A minibinder for a nucleotidyltransferase

The surface this binder covers on its target, a nucleotidyltransferase, is a mix of helices, strands and loops, with hydrophobic patches set among charged side chains. The binder has 70 residues in three helices, and all mutations are made in it. Structures and effects on binding alike are computed predictions, not measurements.

Target sequence: MIIQTLKDIATRLKRGGIPCMVIGGQAVAVYGRPRFTEDIDITIALTPDEAEKILRAVDESFTILPEDAQRFVRETWVLPLEHRETKVRVDIIFSITPFEREAIEKAREIEIDDVSVPYALPEYLVVQKIMTGRVKDLEDVAGIMEVQGETIDIGEIERLIKTFGAGEEGKAWRNRWKKLKKELKR

Starting binder, the first reference: MLSEKEEQEILFSALEDRLYLLYQEKYYEDGGDLSDEDFEKEWEEKRKKFGNLEEFLDFAFELIEEALKQ

The two are predicted to dock like this:
């Protein structure tokens, strides 16, 4: 049911010419410790002004949950969906930041049966979770770092934190990363 | 058919991570210095104060609008 929905949303976004990447729990499941996750989170390279494009792309297979979807997207930059056949929840997240746009441009294509599905790179997923810094987010980072081992690019993670963390909030990101590296002996 | 409560929880779940990030960014920009653990507690207490979806969406709109001015 998750795989069917993931293939359907990925196919529809590609057909609609909408650059995207899978993030959140589904991306964690691919790169980190296996864990149960029921929802699909996808970031797209559209602004709310372009909402009609995504609405048309998904309308056939997905229920659009907000009553006034264009207003909801304009106010929140999120479009919550539900797949009609599987009832799997999909949250479409409109990219706001240059970090998100760079992540989408560099997304990794993963083959699922006959469908190529773009995923955030593990380095980008790690930084995204460092930005929020919740306990559950940092646990996901630890799992990704452990499972990926030597294949994760520490230098790239640090480049991303420095590049996108220039503001006051970046001090928190650097502190979280420093603590996590020490705990993981990386 | 979803109840009004179920619909409210679905939409809240869809927005929470975005709002947590934006609220945190504003907090640090304004000079806040709580530990991560204490900030997470502050968020959870704020989250409990929303009485309905409209209050949550009003908060979301204000927070996102302010973030976009930058």
């Amino acid at each position: 049911m998750i795989i069917q929905t993931l293939k359907d949303i990925a196919t529809r976004l590609k057909r609609g010419g909408i650059p995207c990447m899978v993030i959140g729990g589904q991306a964690v499941a691919v790169y980190g410790r296996p864990r149960f996750t029921e929802d699909i989170d996808i970031t797209i390279a559209l602004t709310p002004d372009e909402a009609e494009k995504i609405l048309r792309a998904v309308d056939e297979s997905f229920t659009i949950l907000p009553e006034d979807a264009q207003r909801f997207v304009r106010e929140t930059w999120v479009l919550p969906l539900e797949h009609r056949e599987t009832k799997v929840r999909v949250d479409i997240i409109f990219s706001i930041t240059p970090f998100e746009r760079e992540a989408i441009e560099k997304a990794r294509e993963i083959e699922i049966d006959d469908v190529s599905v773009p995923y955030a790179l593990p380095e980008y997923l790690v930084v995204q979770k460092i930005m929020t810094g919740r306990v559950k987010d940092l646990e996901d980072v630890a799992g990704i770092m452990e499972v990926q081992g030597e294949t994760i690019d520490i230098g790239e993670i640090e480049r991303l934190i420095k590049t996108f963390g220039a503001g006051e909030e970046g001090k928190a990101w650097r502190n979280r990363w420093k603590k996590l590296k020490k705990e993981l002996k990386r | 058919m979803l109840s009004e409560k179920e619909e409210q929880e679905i939409l809240f779940s869809a927005l929470e991570d975005r709002l947590y990030l934006l609220y945190q960014e504003k907090y640090y920009e304004d000079g806040g210095d709580l530990s991560d653990e204490d900030f997470e507690k502050e968020w959870e207490e704020k989250r409990k104060k929303f009485g309905n979806l409209e209050e949550f969406l009003d908060f979301a709109f204000e927070l996102i609008e302010e973030a976009l001015k930058q």

1. What does Y28V/I64V do? The binder's Tyr28 lies against the target's Glu169 and Ala172, and its Ile64 against Thr76. The variant underperforms the reference badly in silico. No reliable pose emerges, so new contacts are unknown; shrinking side chains at two separate patches may cost too much packing.

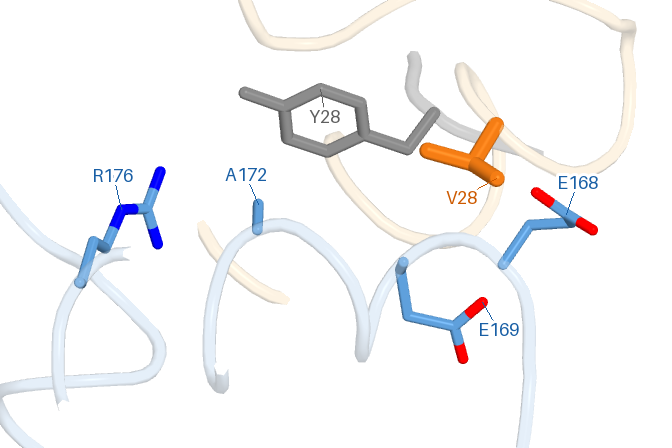
Y28V near the target's Glu169 and Ala172, with the old side chain gray, the new one orange and target residues blue. Here and below, any dashes link polar atoms that lie close in one sampled model; the text goes by what most predictions agree on, which may be fewer bonds.

2. How does R18K/Y20Q fare? Arg18 forms a salt bridge with the target's Glu100, hydrogen-bonds to its Phe94 backbone and touches Ile96, while Tyr20 rests on the target's Thr132 and Arg134. Predicted affinity is far lower, and the pose is uncertain. Lysine keeps the charge but lacks arginine's spread of hydrogen-bond donors, and glutamine has no ring; either loss could matter.

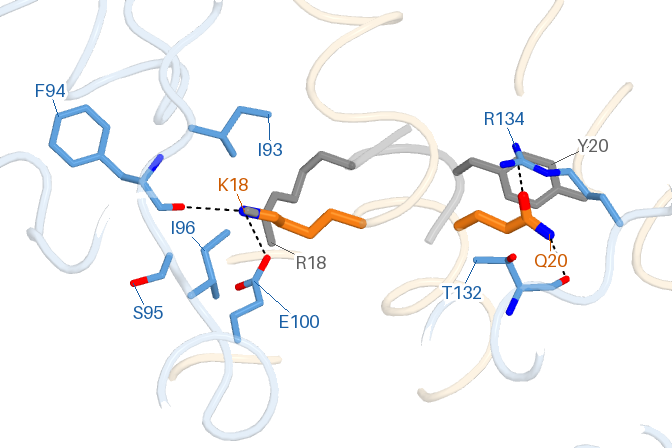
R18K/Y20Q with the target's Phe94, Ile96, Glu100, Thr132 and Arg134.

3. What follows from Q24E/I64T? Gln24 hydrogen-bonds to the target's Arg176 and Thr132 backbone; Ile64 meets its Thr76. The pair is predicted to weaken binding greatly. Glu24 gains a salt bridge to Arg176 but loses the backbone bond, perhaps because a carboxylate cannot donate one. Thr64 shifts to the target's Trp77 and Glu75 backbone, so the cost may lie at either site.

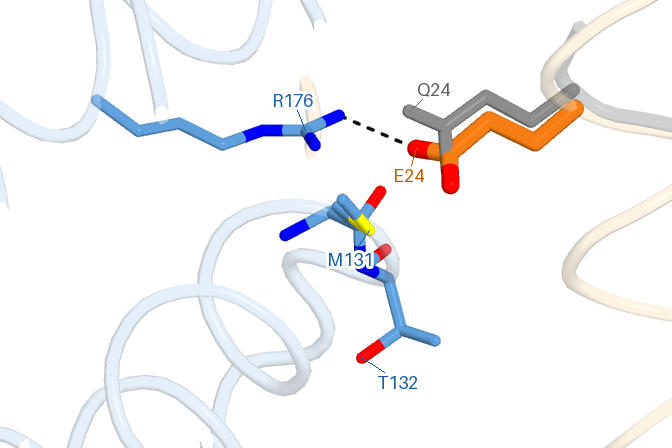
Q24E beside the target's Met131, Thr132 and Arg176.

4. And Q24K/L63K? This also replaces Gln24, the partner of the target's Thr132 and Arg176, along with Leu63, which has no steady target contact. It scores below the reference. Lys24 loses both hydrogen bonds and brings positive charge near Arg176, and the binder's Tyr28 loses its packing. With neither charge keeping the Thr132 bond, a neutral amide seems the better fit.

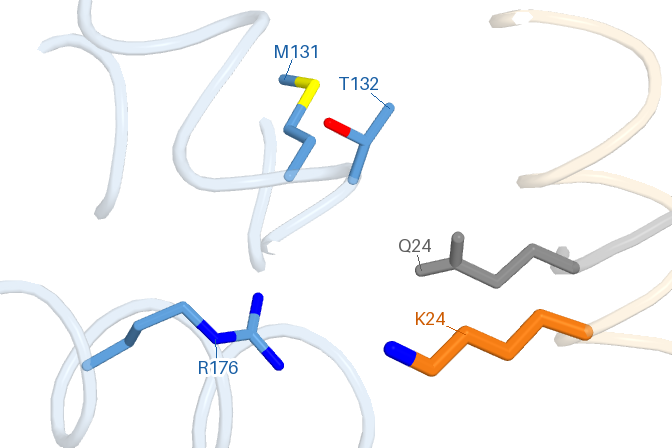
Q24K beside the target's Met131, Thr132 and Arg176.

5. What happens with E7L/A14R/D36F? Glu7 has no lasting target contact, Ala14 sits against the target's Pro80, and Asp36 pairs with its Arg176. The trio is expected to reduce affinity sharply. The complex cannot be modelled with confidence. Arginine may crowd the space alanine occupied, and phenylalanine cannot form a salt bridge.

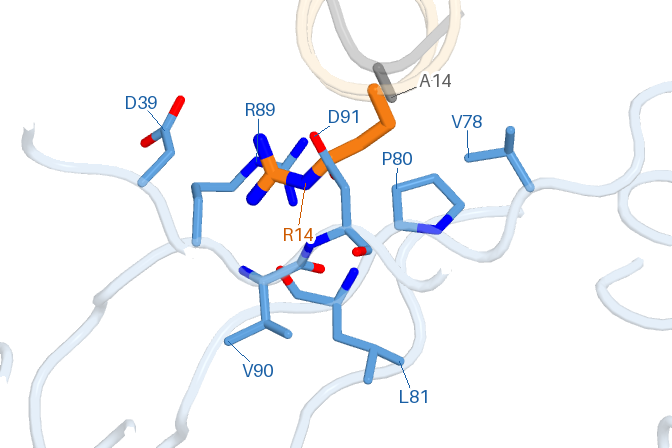
A14R, laid onto the reference pose, near the target's Val78, Pro80 and Arg89.

6. What is the effect of L15Q/E37R? Leu15 nestles among the target's Phe72, Thr76 and Val78, whereas Glu37 has no regular partner on the target. Predicted affinity is lower. Gln15 keeps Val78 and hydrogen-bonds to the Thr76 backbone but loses Phe72, and Arg37 finds no partner. A polar group probably suits this largely hydrophobic patch poorly.

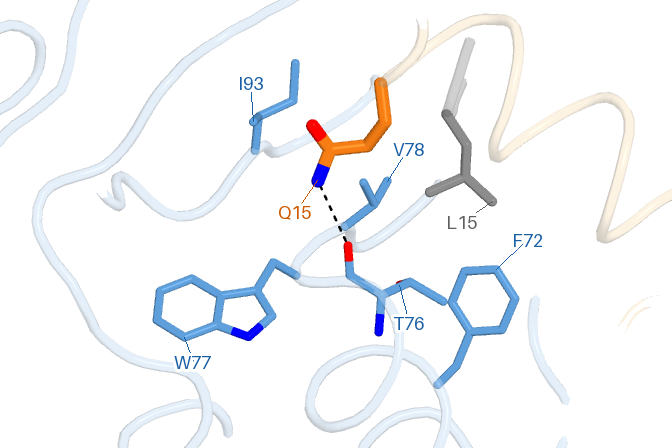
L15Q among the target's Phe72, Thr76 and Val78.

7. Where does L11W/D36S lead? Leu11 touches the target's Phe72, and Asp36 holds a salt bridge to its Arg176. The variant scores far below the reference, without a dependable pose. Tryptophan may be too bulky, or serine may leave Arg176 without a countercharge; the two cannot be separated.

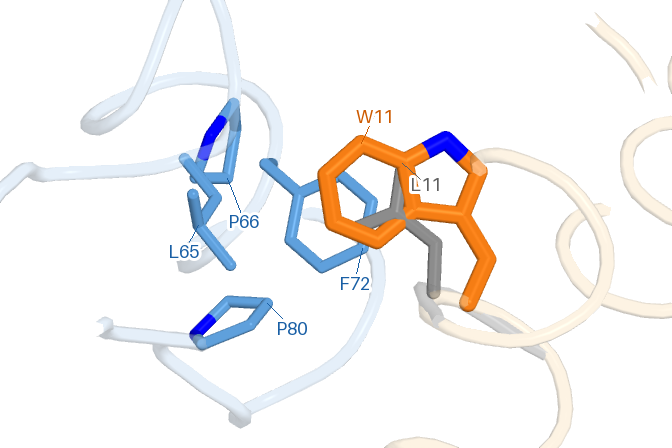
L11W near the target's Leu65, Pro66, Phe72 and Pro80.

8. What about D17M/Y28S? Asp17 pairs with the target's Arg134, and Tyr28 covers its Glu169 and Ala172. The mutations are predicted to weaken binding severely. No trustworthy pose is found, plausibly because a charge pair and a broad packing surface disappear together.

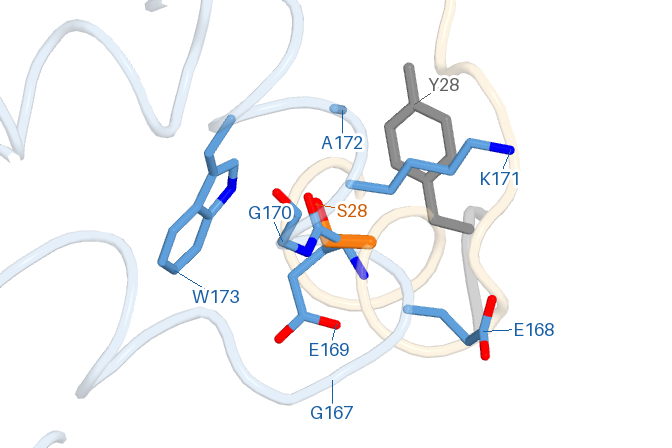
Y28S, laid onto the reference pose, near the target's Glu169 and Ala172.

9. How does L15Y/I64M compare? Leu15 contacts the target's Phe72, Thr76 and Val78, and Ile64 shares Thr76. This variant underperforms in silico. Tyr15 loses Phe72, and Met64 moves from Thr76 to the target's Trp77 and Ile96. Compact, branched side chains may fit this patch better.

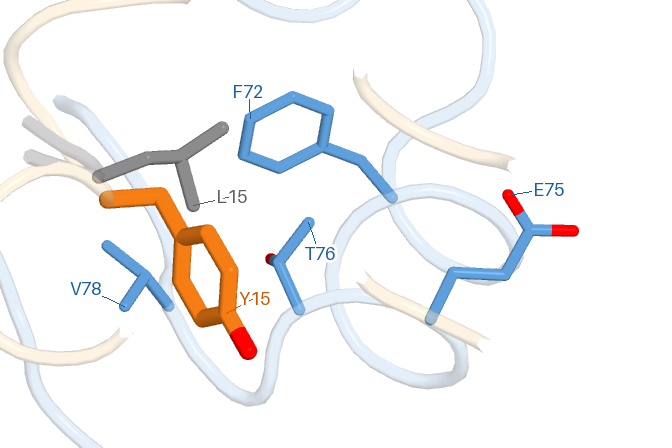
L15Y among the target's Phe72, Thr76 and Val78.

10. What comes of E7K/S13E? Neither Glu7 nor Ser13, both in the first helix, touches the target consistently. The pair outperforms the reference in silico and is carried forward. Lys7 forms a salt bridge with the target's Glu67, Glu13 makes no steady contact, and the binder's Ile64 picks up the target's Trp77. Reversing a charge near an acidic loop residue is a plausible cause, though it is not tested alone.

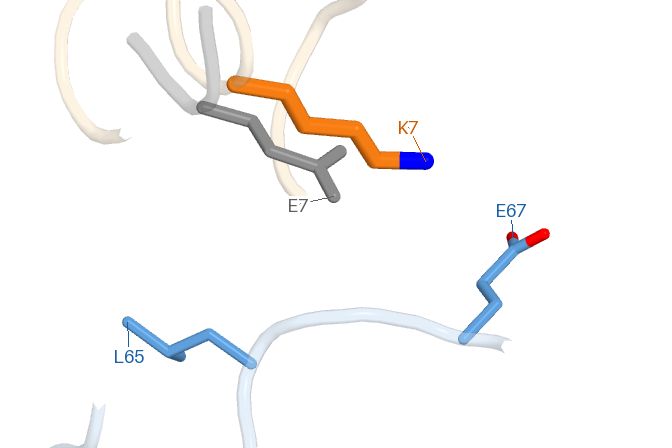
E7K near the target's Leu65 and Glu67.

11. What does E40V/F61L change? Glu40 leans on the target's Arg134 and hydrogen-bonds to its Val135 backbone; Phe61 rests on its Glu75. Predicted affinity is much lower. Leu61 keeps Glu75, but Val40 only grazes Arg134, and the binder's Arg18 loses a bond to the target's Trp77 backbone. Valine is probably too short and nonpolar to stand in for glutamate.

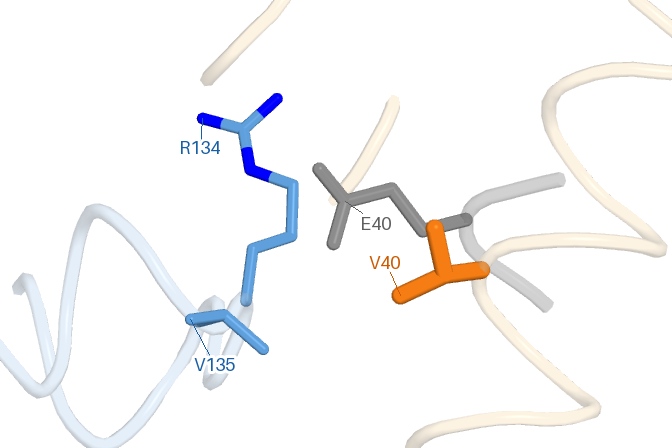
E40V beside the target's Arg134 and Val135.

12. How does L11W/E25R/I64R turn out? In the reference, Leu11 meets the target's Phe72 and Pro80, Glu25 its Glu169, and Ile64 its Thr76 and Trp77. The variant is expected to reduce affinity. Trp11 adds the target's Leu65 and Pro66, and Arg25 touches Glu169 without a salt bridge. Arg64 loses Thr76, and the binder's Ala14, Leu57 and Leu68 shed contacts, which may outweigh the gains.

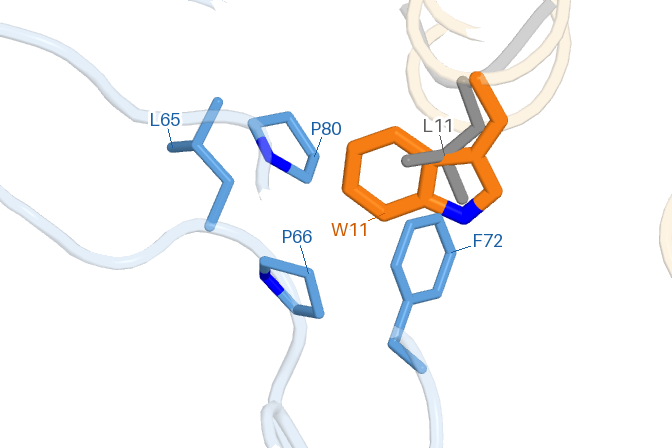
L11W among the target's Leu65, Pro66, Phe72 and Pro80.

13. What results from L15I/Y28V? Leu15 now lies on the target's Thr76 and Val78, and Tyr28 on its Glu169 and Ala172. Predicted affinity is about the same, and the reference stays. Ile15 also reaches the target's Phe72, Val28 meets Glu168 and Glu169, and salt bridges are both gained and lost elsewhere. Valine can evidently be tolerated at 28, casting suspicion on I64V in variant 1, although the backgrounds differ.

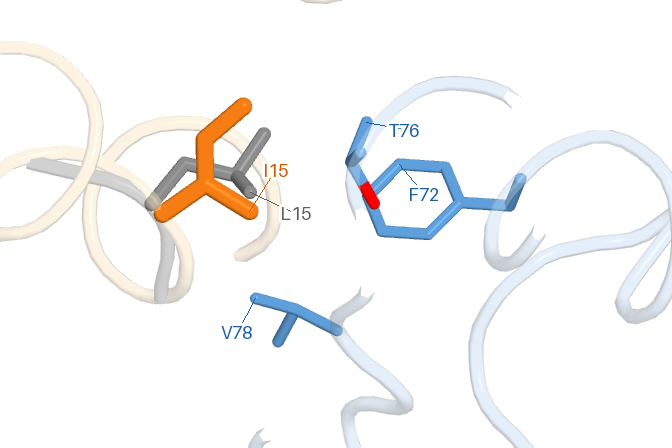
L15I among the target's Phe72, Thr76 and Val78.

14. What do two conservative swaps, E16D/L57I, do? Glu16 just brushes the target's Arg134, and Leu57 touches its Phe72. They are predicted to strengthen binding, and the variant becomes the reference. Asp16 forms a salt bridge with Arg134, while Ile57 keeps Phe72 and adds the target's Glu75 and Thr76. Either could explain the gain, which comes despite the loss of Lys7's salt bridge.

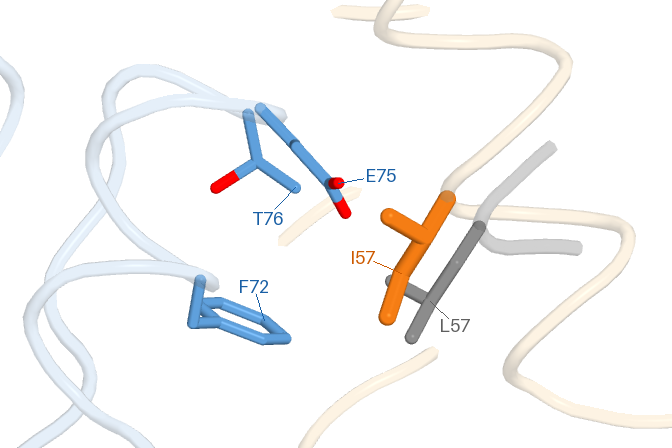
L57I against the target's Phe72, Glu75 and Thr76.

15. How does Q8M/L11Y/K49E perform? Gln8 and Lys49 lack steady target contacts, while Leu11 sits against the target's Pro66, Phe72 and Pro80. The variant scores above the reference and replaces it. Tyr11 keeps that packing and hydrogen-bonds to the target's Leu65 backbone, and Lys7 regains the target's Glu67. Met8 and Glu49 make no steady contact, so tyrosine is the likeliest contributor: its hydroxyl may make a bond that tryptophan did not.

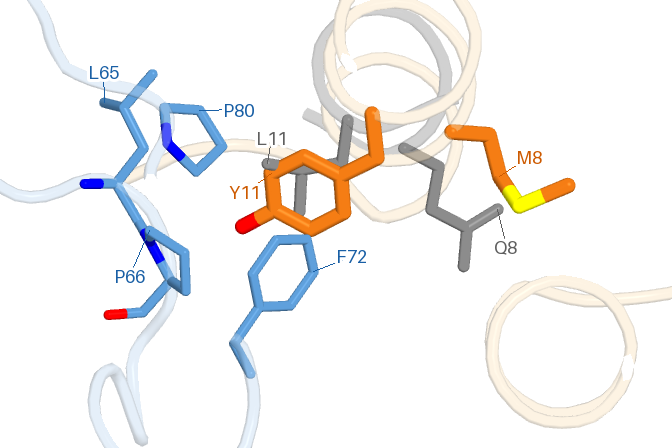
L11Y and Q8M, with the target's Leu65, Pro66, Phe72 and Pro80.

The best design overall is variant 15, carrying E7K/Q8M/L11Y/S13E/E16D/K49E/L57I. Its interface is confidently modelled, and its predicted affinity is far higher than the starting binder's.

Final sequence: MLSEKEKMEIYFEALDDRLYLLYQEKYYEDGGDLSDEDFEKEWEEKRKEFGNLEEFIDFAFELIEEALKQ

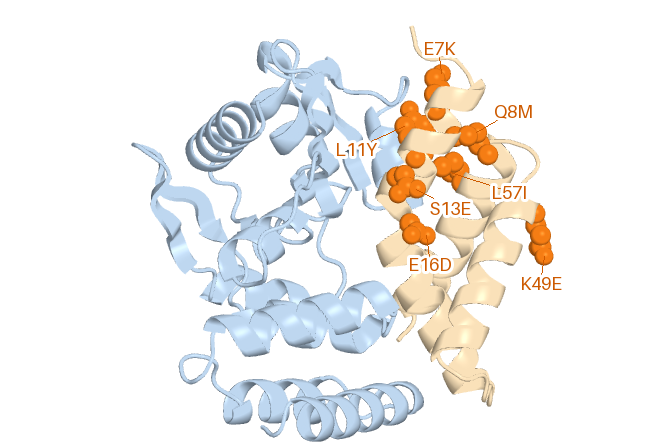
The final complex, with the target pale blue, the binder pale orange and side chains that differ from the start as orange spheres.

What does this target want from a binder? Since mutations always come in groups, each preference is an inference. The predictions favor branched hydrophobic side chains at binder positions 15, 57 and 64, around the target's Phe72, Thr76, Trp77 and Val78. They also favor tyrosine at 11, to pack and to bond with the target's Leu65 backbone. Position 28 appears to accept tyrosine or valine.

The favored polar contacts are the binder's Asp16, Asp17 and Glu40 around the target's Arg134, with Tyr20 packed alongside; Asp36 facing the target's Arg176; Arg18 reaching its Glu100 and nearby backbone; and Lys7 near its Glu67. Neutral Gln24 links the target's Thr132 and Arg176.

The predictions argue against a charge at 24, glutamine or tyrosine at 15, tryptophan at 11, replacing Ile64, and removing the acids that face the target's arginines. A new salt bridge or wider packing is no assurance of a predicted gain when existing contacts are lost.